The starting design is an antibody Fv modelled against an XRE family transcriptional regulator from Skermanella. Its VH loops lie along one helix of the target, while VL reaches across to a neighbouring helical stretch. All structures and binding changes here come from computation on predicted interfaces, and none is measured.

Target sequence: MKTRSFRIDKRYYAYLRLVSDIKHALTQALAEEHAERGLTMADMARVLDVDRSHISRKLSGETNMTLETLADLAYALGRPVRVSLPPRDVESRQSGE

Starting design: VH: QVQLQQPGTDLVKPGASVKLSCKASGYDITSYVMHWVKQRPGQGLEWIGNILPRKGTTNQNEKFKNKATLTVDKSSSTAYMHLSSLTSEDSAVYYCAIIIPFLNYWGQGTTLTVSS VL: DIVMTQSQKFMSTSVGDRVSVTCKASQNVGEEVAWYQQKPGQSPKALIYSADLRNSGVPDRFTGSGSGTDFTLTISDVQSEDLTEYFCEQYYSRLSTFGGGTKLEIK

Numbering runs sequentially along each chain rather than following an antibody scheme. Binder residues are labelled VH or VL, and unlabelled residues belong to the target.

In CDR-H1, VH Ser31 and Tyr32 hydrogen bond to His24. In CDR-H2, VH Arg54 and Lys55 form salt bridges with Glu32 and Glu36. CDR-H3 supplies a hydrophobic tip, with VH Ile100, Pro101 and Phe102 covering Thr27, Ala31, Met41, Leu59 and Ser60. VL Tyr49 meets Met41 and Ser56, VL Asp52 pairs with Arg52, and VL Arg94 lies along the end of the first helix. This design is the current lead, and each new design is built on the lead of the moment and compared with it.

With VH I100R and VL R94P, the binder may well bind far less avidly, by the model's estimate. No reliable pose emerges. In the lead, VH Ile100 rests against Thr27 and Ala31, an uncharged surface that probably suits a long cation poorly. Proline in CDR-L3 cannot match the reach of VL Arg94 along Ala35, Glu36 and Arg37, and it constrains the backbone. Either mutation could be responsible.

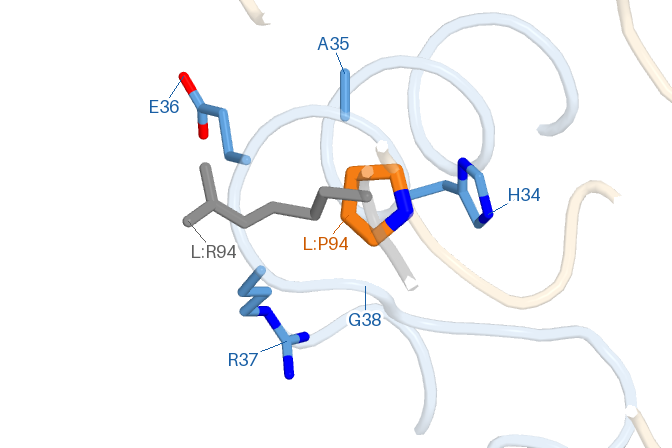
VL R94P beside target residues His34 to Gly38, with the old side chain gray, the new one orange and the target blue. In every panel, a dashed line is a polar contact in that particular model; a bond that most other predictions lack is treated as absent in the text.

The sequence containing VL E31W and VL S93D is predicted to bind with about unchanged tightness. Tryptophan leans on Arg52 as the CDR-L1 glutamate does, and VL Asp93 only grazes His34, like the serine it replaces. Both positions appear tolerant, and neither mutation is kept.

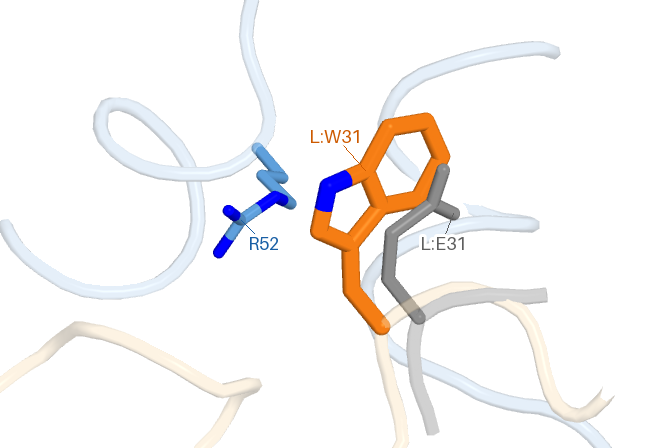
VL E31W beside the target's Arg52.

The variant with VH L103F and VL E32L is expected to bind far worse, and the model cannot place it with confidence. VH Leu103 hardly reaches Thr27, so a larger ring there might act by disturbing CDR-H3 itself. VL Glu32 sits against Thr40 in a target loop, where leucine would put a greasy group beside a polar one. The two effects cannot be separated.

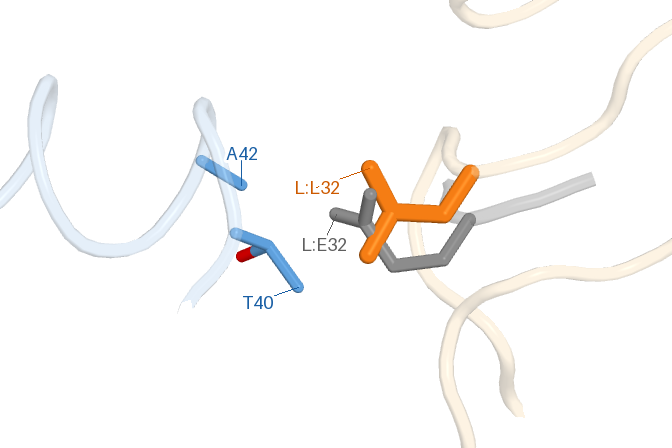
VL E32L with the target's Thr40 and Ala42.

If the binder takes VH D28T and VH T57S, its complex is predicted to form more readily. VH position 28 makes no lasting contact before or after, and VH Ser57 gives up the threonine's faint touch on Glu36. The contacts do not explain the gain, although removing a negative charge might help near an acidic helix. This design becomes the current lead.

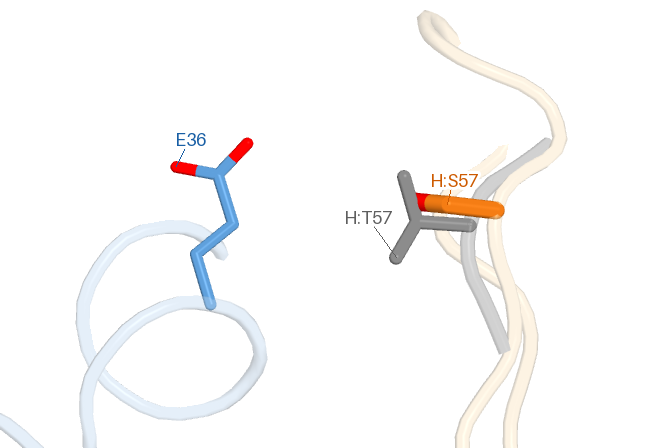
VH T57S near the target's Glu36.

A design with VH K55L and VL D52Q should come out far behind the current lead in predicted binding. VH Lys55 loses its salt bridge to Glu36, and VL Asp52 loses its own to Arg52. The neutral replacements only brush their former partners. Charge pairing therefore seems important, though the share of each bridge is unknown.

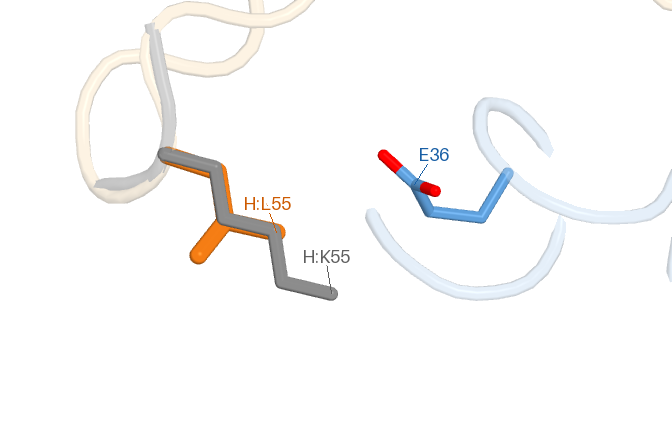
VH K55L opposite the target's Glu36.

With VH I100N and VL E31Q, the binder is expected to bind less avidly. VL Gln31 gains a hydrogen bond to Arg52, and VL Arg94 now touches Gly38, but VH Asn100 keeps little of the isoleucine's contact with Thr27 and Ala31. Elsewhere, VH Tyr32 leaves Thr27, and hydrogen bonds from VH Thr30 to Gln28 and VL Tyr49 to Ser56 disappear. Since VL position 31 tolerates even tryptophan, the lost hydrophobic packing is the likelier cause.

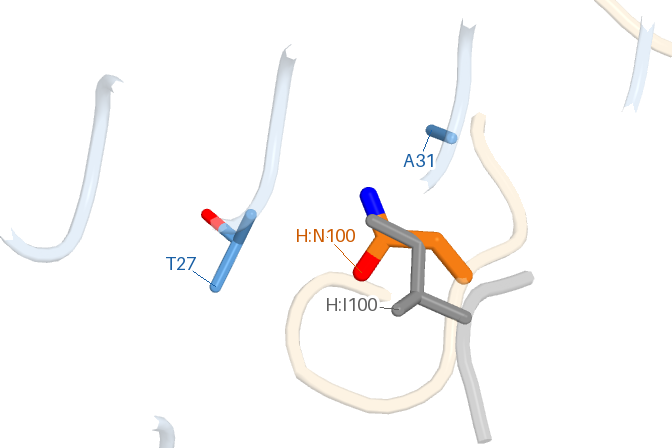
VH I100N with the target's Thr27 and Ala31.

The sequence containing VL L53N and VL R94L binds far more loosely in the prediction, with no dependable pose. It gives up both the leucine lying against Ser53 and the arginine running along Ala35 to Arg37. Leucine at VL position 94 offers some nonpolar surface, but lacks the length and the charge that plausibly suit the neighbourhood of Glu36.

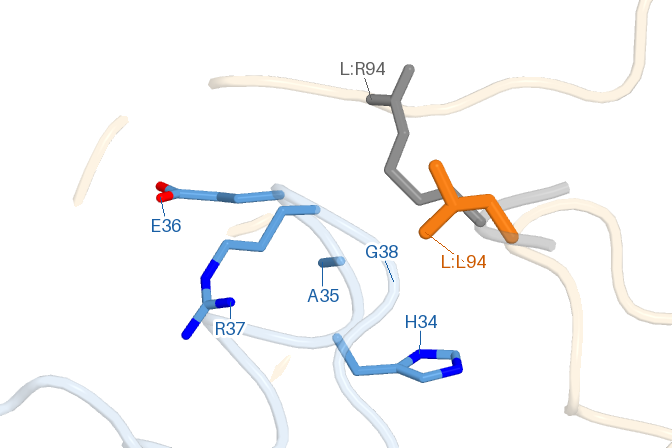
VL R94L alongside target residues His34 to Gly38.

The variant with VH L52F and VL Y91F is computed to bind far worse, and its placement is uncertain. VH Leu52 fits against Ala35 and Glu36, where a rigid ring may be too bulky. VL Tyr91 hydrogen bonds to His34 through its backbone, which phenylalanine could in principle still do. That points tentatively to crowding at VH position 52, though the lost hydroxyl could matter within the Fv.

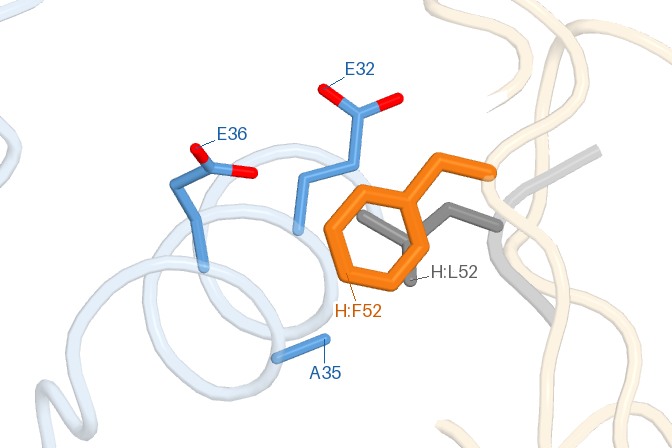
VH L52F facing the target's Glu32, Ala35 and Glu36.

If the binder takes VH S31Y and VH F102L, its complex is expected to form less readily. VH Tyr31 keeps the backbone hydrogen bond to Gln28 and leans against that residue, but loses the bond to His24. VH Leu102 still covers Thr27, Leu59 and Ser60, yet trades Met41 for Lys23. VH Thr30 also lets go of Gln28, and VH Tyr32 of Thr27. Added bulk may shift CDR-H1, while leucine may fill the hydrophobic site less well than a ring.

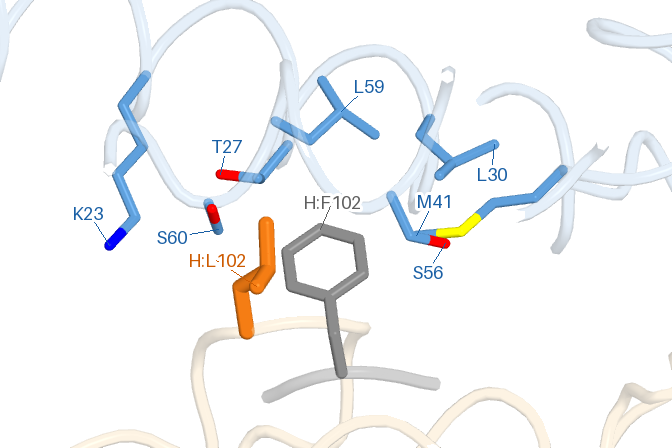
VH F102L among target residues including Lys23, Thr27, Met41, Leu59 and Ser60.

A design with VH S31G and VL E31S should come out ahead of the current lead in predicted binding. VH Gly31 drops the hydrogen bond to His24 but retains the backbone bond to Gln28, and VL Ser31 still touches Arg52. No new contact accounts for the gain. Glycine may let CDR-H1 settle more comfortably against the helix, but the credit could belong to either mutation. This design becomes the current lead.

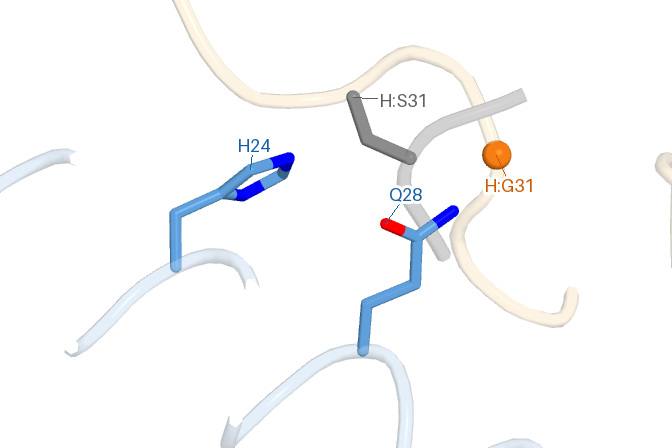
VH S31G beside the target's His24 and Gln28.

With VH G31S and VH P101L, the binder is predicted to bind less avidly. The restored serine touches Gln28 without the backbone hydrogen bond. VH Leu101 keeps Met41 and reaches Leu30, and nearby VH residues add contacts with His24, Thr27 and Leu30. However, VH Phe102 loses Met41 and VL Arg94 loses Glu36. Proline may hold CDR-H3 in a useful shape, in which case the extra contacts come at the price of a poorer fit.

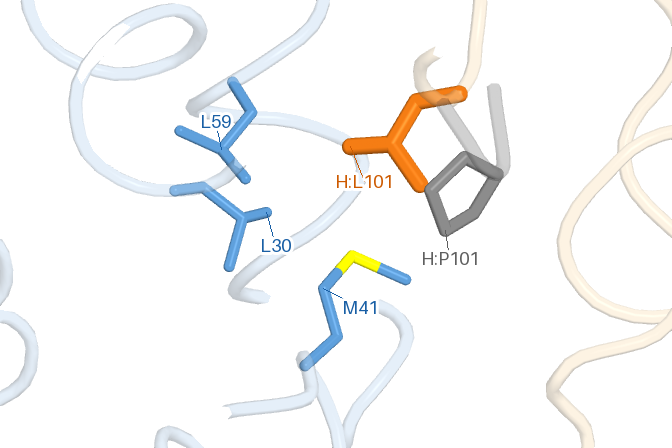
VH P101L with the target's Leu30, Met41 and Leu59.

The sequence containing VH L52E and VL R94K is modelled as binding far more loosely, without a convincing pose. In the lead, VH Leu52 lies against Glu32 and Glu36, so a glutamate there would likely be repelled. Lysine preserves the charge of VL Arg94 but not its broad, flat guanidinium group. Given the accompanying mutation, lysine's own cost is unclear.

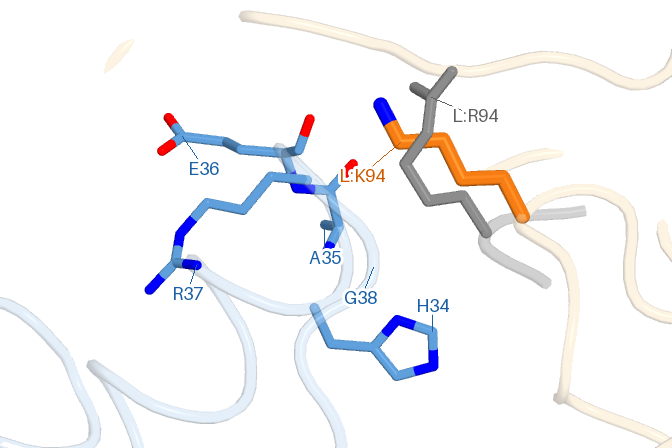
VL R94K, overlaid on the lead's pose, next to target residues His34 to Gly38.

The variant with VH G31Q and VL L53V is predicted to bind far worse. VH Gln31 keeps the backbone bond to Gln28 and adds nothing. The shorter VL Val53 leaves Ser53 and only skims Ser56. Around it, VL Tyr49 loses its packing against Met41 and Ser56, and VL Ser50 its hydrogen bond to Arg52. These clustered losses suggest that VL Leu53 helps seat this side of the interface, although the glutamine may contribute.

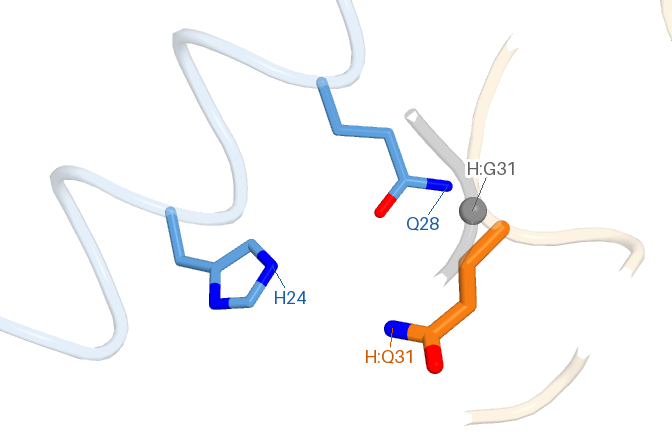
VH G31Q near the target's His24 and Gln28.

If the binder takes VH T30N and VH V33N, its complex is expected to form far less readily, and no pose can be trusted. VH Thr30 has only glancing contact with His24 and Gln28 in the lead, whereas VH Val33 sits on Ala31 and Ala35. Alanine side chains offer an amide no hydrogen-bonding partner, making the valine the more probable loss.

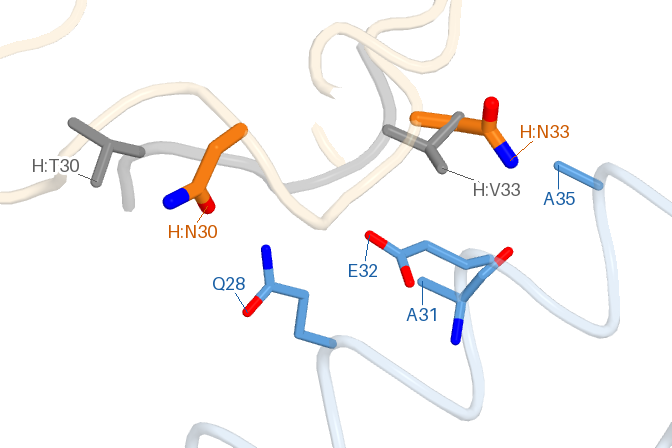
VH V33N and VH T30N, overlaid on the lead's pose, with the target's Gln28, Ala31, Glu32 and Ala35.

A design with VH L52I and VH I99M should come out ahead of the current lead in predicted binding. VH Ile52 meets Ala35 and Glu36, where leucine meets Glu32 and Glu36. VH Arg54 now lies against Glu32 and adds a salt bridge to Glu36, and VH Phe102 reaches Leu30, while VL Ser50 loses a hydrogen bond to Arg52. Isoleucine may fit the helix better at the same size. VH Met99 has no lasting target contact, so any effect it has is probably indirect. Both mutations are kept.

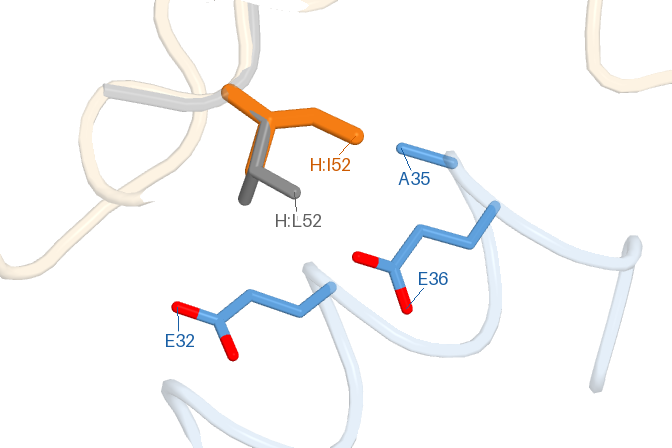
VH L52I against the target's Glu32, Ala35 and Glu36.

This is the best design overall, carrying VH D28T, S31G, L52I, T57S and I99M with VL E31S. Its predicted binding is far better than the start's, and its modelled interface is moderately confident.

Final design: VH: QVQLQQPGTDLVKPGASVKLSCKASGYTITGYVMHWVKQRPGQGLEWIGNIIPRKGSTNQNEKFKNKATLTVDKSSSTAYMHLSSLTSEDSAVYYCAIMIPFLNYWGQGTTLTVSS VL: DIVMTQSQKFMSTSVGDRVSVTCKASQNVGSEVAWYQQKPGQSPKALIYSADLRNSGVPDRFTGSGSGTDFTLTISDVQSEDLTEYFCEQYYSRLSTFGGGTKLEIK

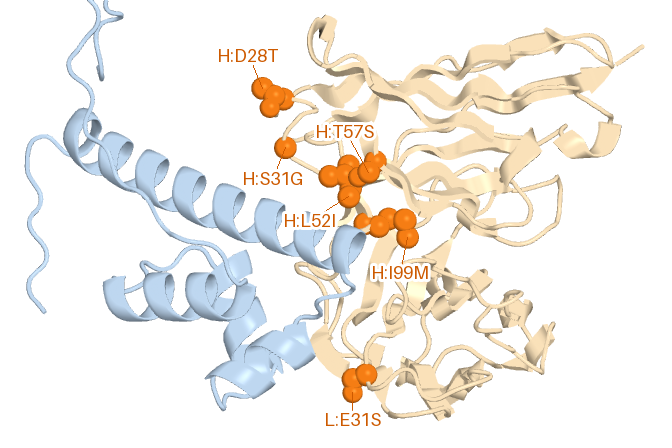
The whole final complex, with the target pale blue, the binder pale orange and side chains that differ from the start as orange spheres.

Because mutations come in pairs, preferences at single positions remain inferences. The predictions favor a hydrophobic centre, with VH Val33 and Ile100 over Thr27, Ala31 and Ala35, and VH Pro101 and the aromatic Phe102 at the patch formed by Leu30, Met41 and Leu59. Around it they favor complementary charges: VH Arg54 and Lys55 for Glu32 and Glu36, and VL Asp52 for Arg52. VH position 31 does best as glycine, and VH position 52 as a medium-sized aliphatic residue. VL Glu32, Leu53 and Arg94 are best retained, along with VL Tyr49 against Met41 and Ser56, while VL positions 31 and 93 appear more forgiving. The predictions disfavor polar or charged groups in the hydrophobic centre, bulky side chains at VH position 31, a ring or an acid at VH position 52, and neutralizing the salt bridges.